# Mutating a nanobody at its interface with N-acetylglutamate synthase

The target is N-acetylglutamate synthase from Bacteroidota.

Target sequence: MINYNNKVFVPLSNSENGEVDLSMRFVYQQTGNIVTSTYSGGRIRAGHLIALVDEQGNLDMRYHQVNDKGEITTGICKSTPEQLPNGKIRMHEKWQWTSGDQSEGESLLEEL

Starting nanobody, numbered sequentially along the chain: QVQLVESGGGMVQPGGSLRLSCAASGFTPKFAVDSWVRRAPGKGPEWVSDIIRIVGKTYYADSVKGRFTISRDNAKNTLYLQMNSLKPEDTALYYCVKHYWPGDQFVVSWGQGTQVTVSS

A model of the two together, with the target as the first chain:
Amino acid sequence: MINYNNKVFVPLSNSENGEVDLSMRFVYQQTGNIVTSTYSGGRIRAGHLIALVDEQGNLDMRYHQVNDKGEITTGICKSTPEQLPNGKIRMHEKWQWTSGDQSEGESLLEEL
Amino acid sequence: QVQLVESGGGMVQPGGSLRLSCAASGFTPKFAVDSWVRRAPGKGPEWVSDIIRIVGKTYYADSVKGRFTISRDNAKNTLYLQMNSLKPEDTALYYCVKHYWPGDQFVVSWGQGTQVTVSS
């Protein structure tokens, strides 16, 4: 079972309609089956996510953040882990804004 | 879910070259990660190489670095593995593997494999 506590994820790619910048770092904290992270960078002035972890390590995530225009943006994300040969994790994410135009996107992150 | 069909395997002498192909049928999102995995006789699966489709970044197992090159033709929806300087230890069944979102459920798809045999 994957333990996300204190893992650091870096974005490799994100859809154009997202706010995440590839220079950002996401430090995850985990208590029981709950994962959280507080983050900033790129177009995001302040952000927070909370997720439930299942037995396969999949994350059912909700996020809310303040962007560089001062707007609160929100979304949902499904995140699926792929364990790499070196023991690090790549996260495959499918997300959708629940604010604004409610568009969808995908992203890839890897454990630092 | 896509269907993956490998081809290009065969018998080759040590030092020879082969180019494997993996044709994908069906729509594949651009955020997919394409991989080659091999299984030698009597052994478990061994990861060989990845390519992250959208950014073109490639990764190689140490055992194949400098000899194998992964590449992709997006127009043909085809993944390649150029294998040079082949050694007997490269003998294996080579699988094309894809990690992707075809919809709301994440999928890992495997081909049936193509045999590579390196022997005198």
């Amino acid at each position: 079972m994957i333990n996300y506590n204190n893992k650091v994820f870096v974005p490799l790619s994100n859809s154009e309609n997202g706010e995440v910048d590839l220079s950002m770092r996401f430090v995850y904290q985990q208590t029981g089956n709950i994962v959280t992270s507080t983050y900033s960078g790129g177009r995001i002035r302040a952000g927070h996510l909370i997720a439930l972890v299942d037995e396969q390590g999949n994350l059912d995530m909700r996020y809310h953040q303040v962007n560089d225009k001062g707007e609160i943006t929100t979304g949902i994300c499904k995140s699926t882990p792929e364990q790499l040969p070196n023991g690090k994790i790549r996260m495959h994410e499918k997300w959708q804004w629940t604010s604004g135009d409610q568009s969808e996107g995908e992203s890839l992150l890897e454990e630092l | 879910q896509v269907q993956l069909v490998e081809s290009g395997g065969g018998m080759v002498q040590p030092g020879g070259s082969l180019r494997l192909s993996c044709a994908a049928s069906g729509f594949t999102p651009k955020f997919a990660v394409d991989s080659w995995v091999r299984r030698a006789p009597g052994k478990g699966p061994e990861w060989v190489s990845d390519i992250i489709r959208i950014v073109g970044k490639t990764y190689y197992a140490d055992s194949v670095k400098g000899r194998f090159t992964i590449s992709r033709d997006n127009a043909k929806n085809t993944l390649y593995l150029q294998m040079n300087s082949l050694k007997p230890e490269d003998t294996a069944l080579y699988y094309c593997v894809k990690h992707y979102w075809p919809g709301d459920q994440f999928v890992v798809s495997w081909g049936q494999g193509t045999q590579v045999t390196v022997s005198s």

Nothing here has been measured at the bench: the structures and all changes in binding are computed predictions.

## CDR3 and the target's charged strands

The first candidate carries the binder mutation H99K, which is predicted to be advantageous. The original histidine, in CDR3, rests against target E82 and H92. Lysine gives up H92 but stays against E82 and forms a salt bridge with it. It also brings a positive charge near target R90, so the attraction to the glutamate presumably outweighs that repulsion. This becomes the best design so far, and K99 is carried forward.

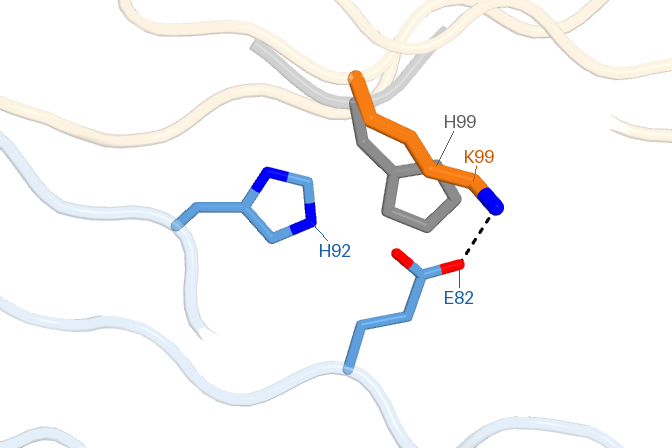
H99K is shown with the old side chain in gray, the new one in orange, and target E82 and H92 in blue. Throughout, dashed lines are the polar contacts of just the one model drawn; the description keeps to bonds found in a majority of the models.

With W101P, also in CDR3, the nanobody is expected to be a far weaker binder. The tryptophan spreads across target K78, H92, E93, K94 and E106, whereas the proline candidate cannot be placed reliably on the target. Charged side chains have hydrocarbon stems that can support a broad ring. Proline offers them little surface and also constrains the backbone, and either could explain the loss.

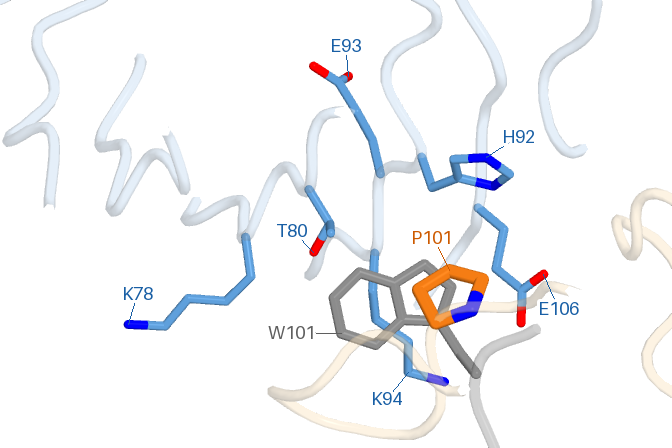
W101P is shown with target K78, T80, H92, E93, K94 and E106.

## Packing by CDR1 and CDR3

F31M/F106Q is predicted to be severely damaging. In the best design so far, binder F31 in CDR1 covers target S13, N14, S15, E106, S107 and L108, while binder F106 in CDR3 lies against target T80 and H92. Once both rings become flexible chains, no dependable binding arrangement emerges. The loss of flat, rigid packing surfaces is a likely cause, though this pair cannot show how much each mutation costs.

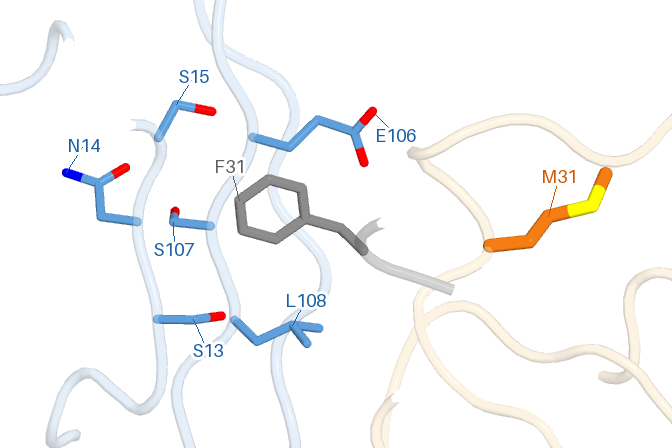
F31M is overlaid on the earlier design's pose, beside target S13, N14, S15, E106, S107 and L108.

The next candidate, V33L/D104Q, is expected to be a much weaker binder. Binder V33 in CDR1 fits against target R90, H92 and L108, and binder D104 in CDR3 makes a backbone hydrogen bond with target K78. The new complex is too uncertain for its contacts to be read. Leucine may crowd a space that suits valine, but a contribution from the glutamine cannot be excluded.

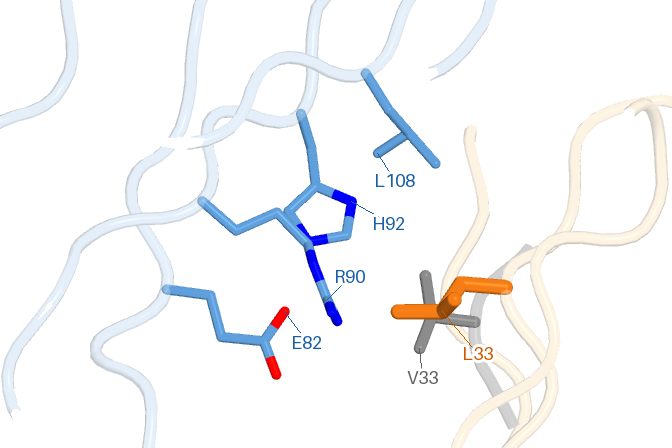
V33L is shown among target E82, R90, H92 and L108.

Combining two CDR3 mutations as K99H/W101E is predicted to be highly damaging. The pair removes both the lysine that bridges to target E82 and the ring that lies over target H92 and its neighbors, leaving no convincing fit. Histidine at 99 is compatible with a defined interface in the starting design, which points to the glutamate as the larger problem. Its charge could be unwelcome near target E93 and E106.

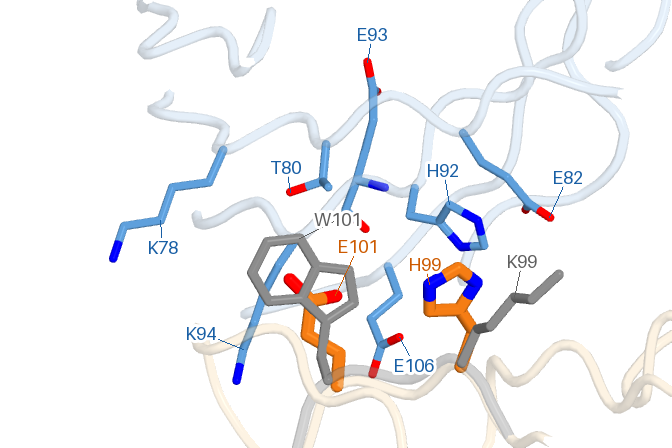
K99H/W101E is overlaid on the earlier design's pose, with target K78, T80, E82, H92, E93, K94 and E106.

W101T alone is expected to give a far weaker binder. The tryptophan's broad contact, from target K78 across to E106, gives way to a complex with no trustworthy placement. Threonine has neither proline's backbone ring nor glutamate's charge, so the simplest explanation covering all three replacements is the missing aromatic surface.

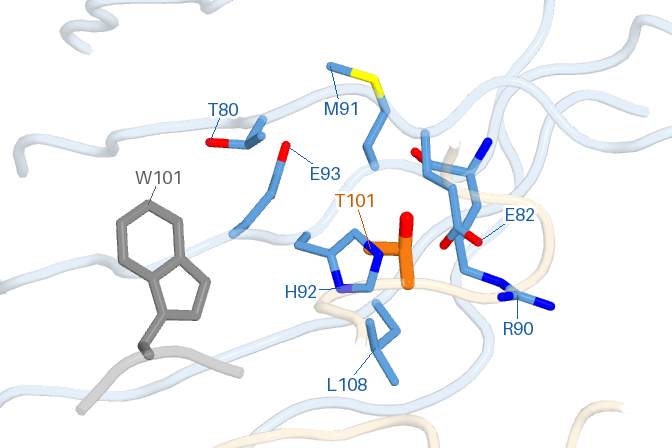
W101T is overlaid on the earlier design's pose, with target T80, E82, R90, M91, H92, E93 and L108.

## CDR2 and CDR3 around target E82, R90 and H92

D50G/K99E is predicted to be very damaging. Binder D50 in CDR2 forms a salt bridge with target R90 while sitting near target E82, and binder K99 does the reverse. Together they present a complementary pair of charges to the target's own pair. The mutations remove one charge and invert the other, and the candidate finds no clear position. Lost salt bridges and repulsion from E82 are plausible causes that cannot be separated here.

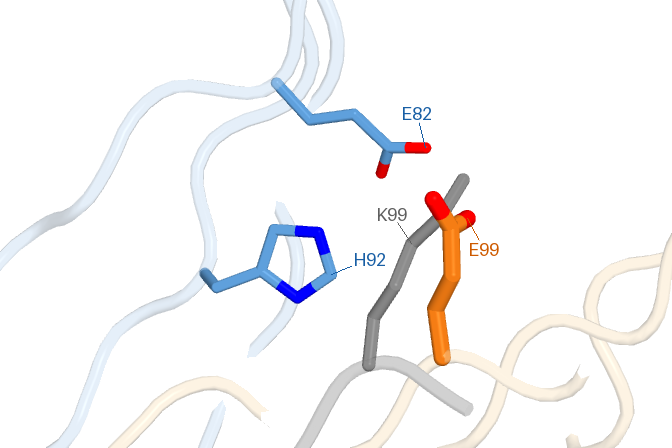
K99E is shown next to target E82 and H92.

The CDR3 mutation F106L is expected to make the nanobody a much weaker binder. Phenylalanine sits against target T80 and H92, but with leucine the binding geometry is unresolved. Since leucine is also hydrophobic, a greasy side chain appears insufficient, and the ring's reach or flat face probably matters. A substitution that looks conservative in a sequence can be a substantial change of shape.

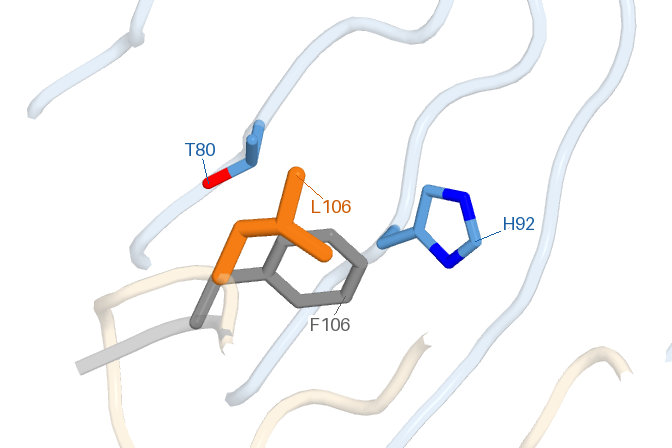
F106L is overlaid on the earlier design's pose, beside target T80 and H92.

Y59L, in CDR2, is predicted to be damaging, though less so than F106L. The tyrosine both leans on target E110 and hydrogen bonds to it, while leucine only grazes target R90. Leucine is shorter and has no hydroxyl to donate a hydrogen bond to the carboxylate, which likely accounts for the decline.

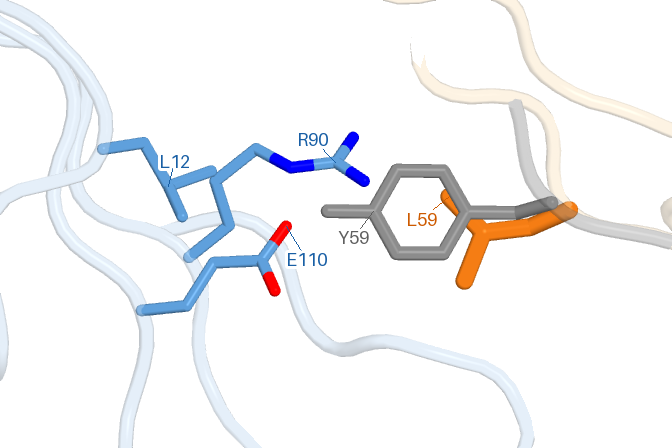
Y59L is shown with target L12, R90 and E110.

A candidate with D50Y/K57H, both in CDR2, is expected to be a far weaker binder. Beforehand, binder D50 pairs with target R90, and binder K57 only brushes target L12. Afterward, the nanobody has no reliable orientation. Trading a salt bridge for a bulky ring looks like the greater disturbance, although neither mutation is tested alone. The best design so far still differs from the start only by H99K.

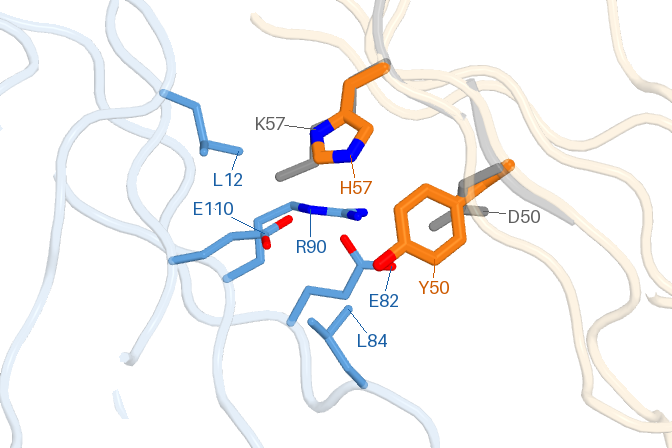
D50Y/K57H is overlaid on the earlier design's pose, with target L12, E82, L84, R90 and E110.

## Loop positions facing target E106, K94 and S13

In CDR1, P29S is predicted to be advantageous. Proline makes only glancing contact with target E106, whereas serine hydrogen bonds to it. A small hydrogen bond donor suits a nearby carboxylate, and releasing proline's constraint may also help the loop settle. S29 joins K99 in the best design so far.

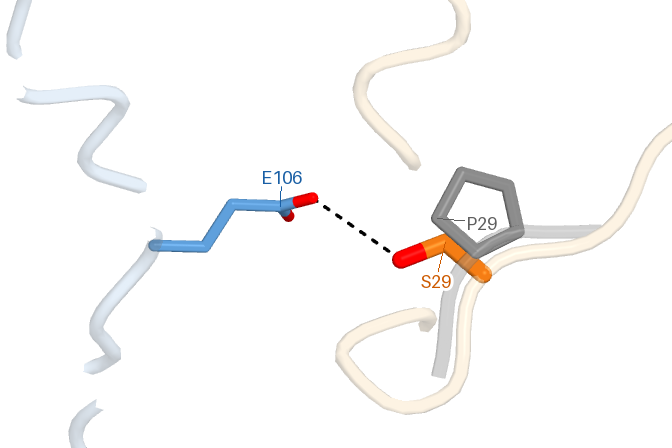
P29S is shown beside target E106.

G103I, in CDR3, is predicted to be strongly damaging. Glycine makes a backbone hydrogen bond with target K94, which isoleucine scarcely reaches. The effects spread along the loop: binder D104 loses its backbone hydrogen bond with target K78, and binder W101 leaves target E106 while gaining a hydrogen bond to the backbone of target H92. Glycine can adopt conformations that a branched residue resists, so the mutation probably reshapes the loop. Even a backbone contact can depend on the side chain.

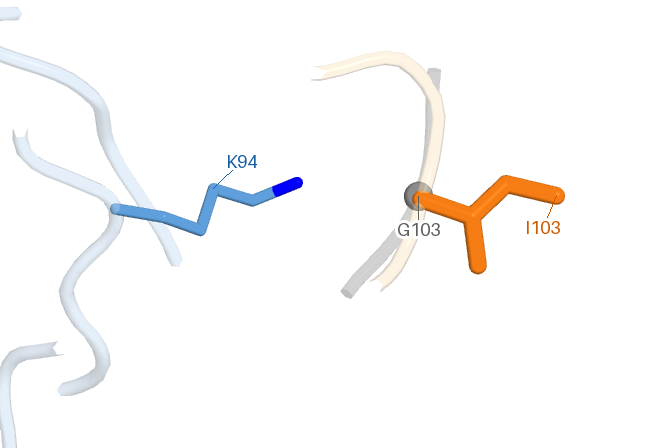
G103I is shown beside target K94.

With I54V/P102S, the nanobody is expected to be a stronger binder. In CDR2, isoleucine hardly meets target S13, but the smaller valine settles against it. Binder position 102, in CDR3, makes no lasting target contact as either proline or serine. Elsewhere, binder F31 picks up contact with target L108 as binder V33 loses it, binder W101 gains target T80, and binder K99 is no longer close to the like charge of target R90.

These shifts suggest a small reseating of the interface, which either mutation could cause. Both are carried forward, with S29 and K99, in the best design so far.

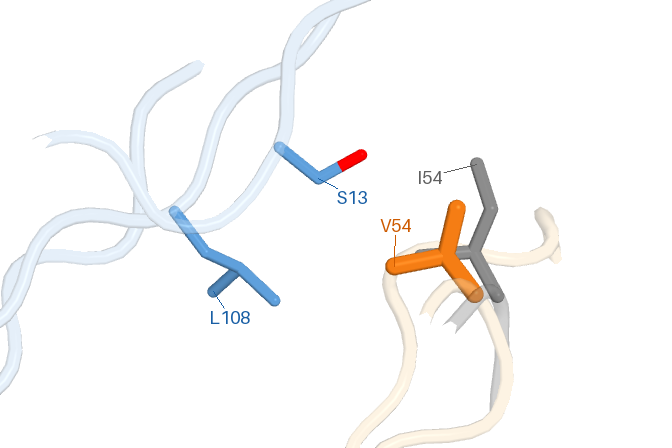
I54V is shown with target S13 and L108.

## The surface around target K78, K94 and E106

W101K is predicted to be severely damaging. The tryptophan now spans target K78, T80, H92, E93, K94 and E106. Lysine hydrogen bonds to T80 and lies against H92 but leaves the rest uncovered. Binder V33 also loses target H92, binder G103 loses its hydrogen bond with target K94, and binder K99 is again near target R90. The new polar contact apparently cannot replace a ring that helps seat the surrounding interface.

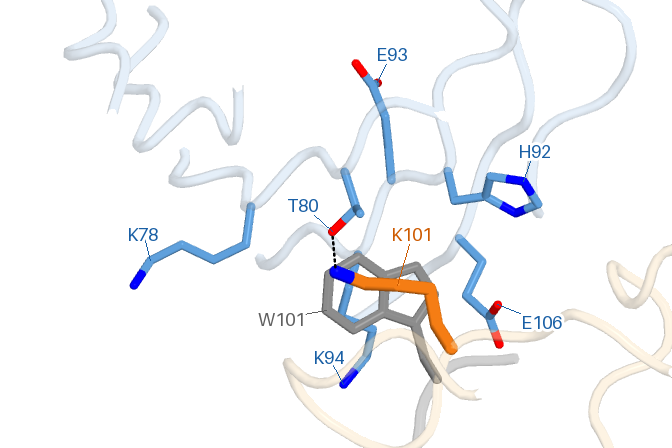
W101K is shown with target K78, T80, H92, E93, K94 and E106.

The S29K candidate is expected to be a weaker binder. Serine's hydrogen bond with target E106 disappears, and lysine makes no persistent contact despite its complementary charge. Target L108 passes from binder F31 back to V33, and binder D104 gains a salt bridge with target K94, without offsetting the loss. Taken with proline, this suggests that position 29 needs a donor of suitable length more than a positive charge.

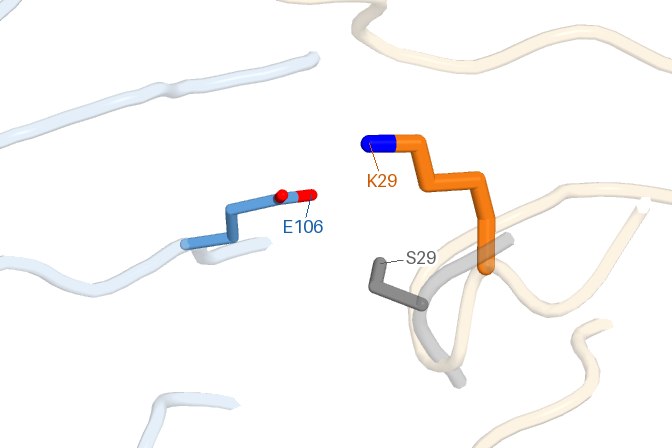
S29K is shown beside target E106.

V54T/W101D is predicted to be highly damaging. Threonine turns valine's packing against target S13 into a hydrogen bond, while aspartate retains only target K94 from the tryptophan's footprint. Binder F31 loses target L108, and binder K99 again approaches target R90. Given the other replacements at 101, the lost ring is the likely main cause, and the effect of V54T alone remains unknown.

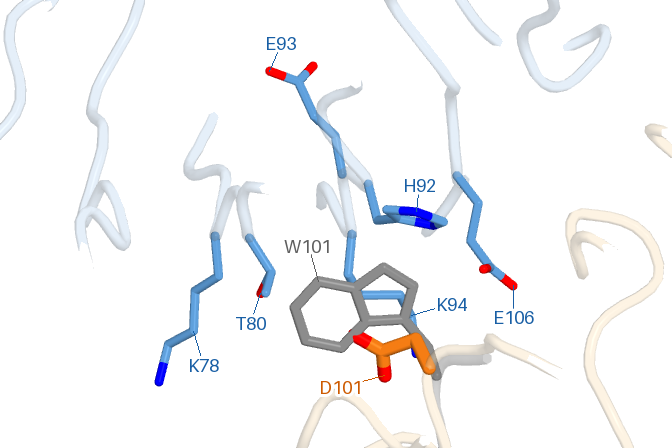
W101D is shown with target K78, T80, H92, E93, K94 and E106.

D104R reverses a charge in CDR3 and is predicted to be tolerated, with essentially no change. In the best design so far, the aspartate only skims target K78. Arginine lies more fully against that lysine, yet the added contact brings no evident benefit, perhaps because both are positive. D104 is retained.

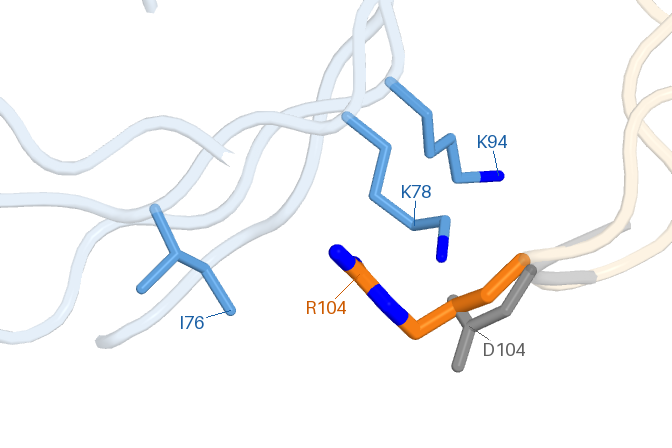
D104R is shown with target I76, K78 and K94.

## The whole interface

The best design overall carries P29S/I54V/H99K/P102S. It is expected to be a far stronger binder than the starting nanobody, and its interface is modelled with confidence.

Final sequence: QVQLVESGGGMVQPGGSLRLSCAASGFTSKFAVDSWVRRAPGKGPEWVSDIIRVVGKTYYADSVKGRFTISRDNAKNTLYLQMNSLKPEDTALYYCVKKYWSGDQFVVSWGQGTQVTVSS

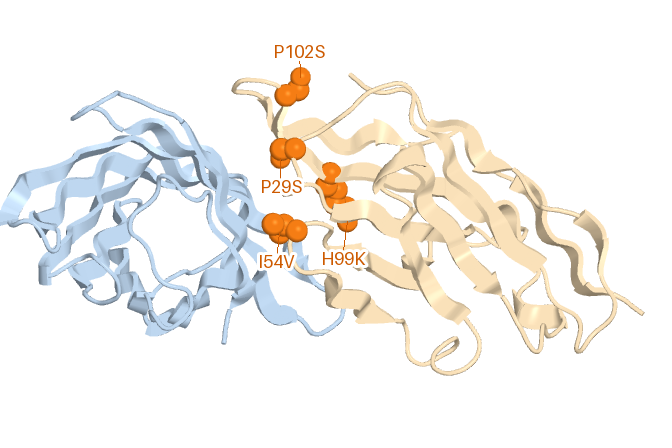
The whole final complex is shown with the target in pale blue, the binder in pale orange, and the side chains that differ from the start as orange spheres.

Against this target, the predictions favor broad aromatic side chains laid across its strands. The evidence is clearest for binder W101, where every replacement is predicted to be very damaging, and binder F106, where even leucine falls far short. Binder F31 covers the patch around target S13 and L108, and binder V33 fits against target R90 and H92, though both are changed only alongside other mutations.

Around that packing, the predictions favor well-placed polar partners: binder K99 for target E82, binder Y59 for target E110, and the short donor S29 for target E106. Binder D50 supplies an acid for target R90, although its contribution is not isolated. Glycine suits binder position 103, valine at 54 and serine at 102 are favored as a pair, and position 104 accepts either aspartate or arginine.

The predictions argue against giving up the aromatic rings, disrupting the paired charges at binder positions 50 and 99, or putting a bulky branched residue at 103. They also disfavor replacing the donors at 29 and 59 with side chains that fail to engage their target glutamates, even when the new charge looks complementary.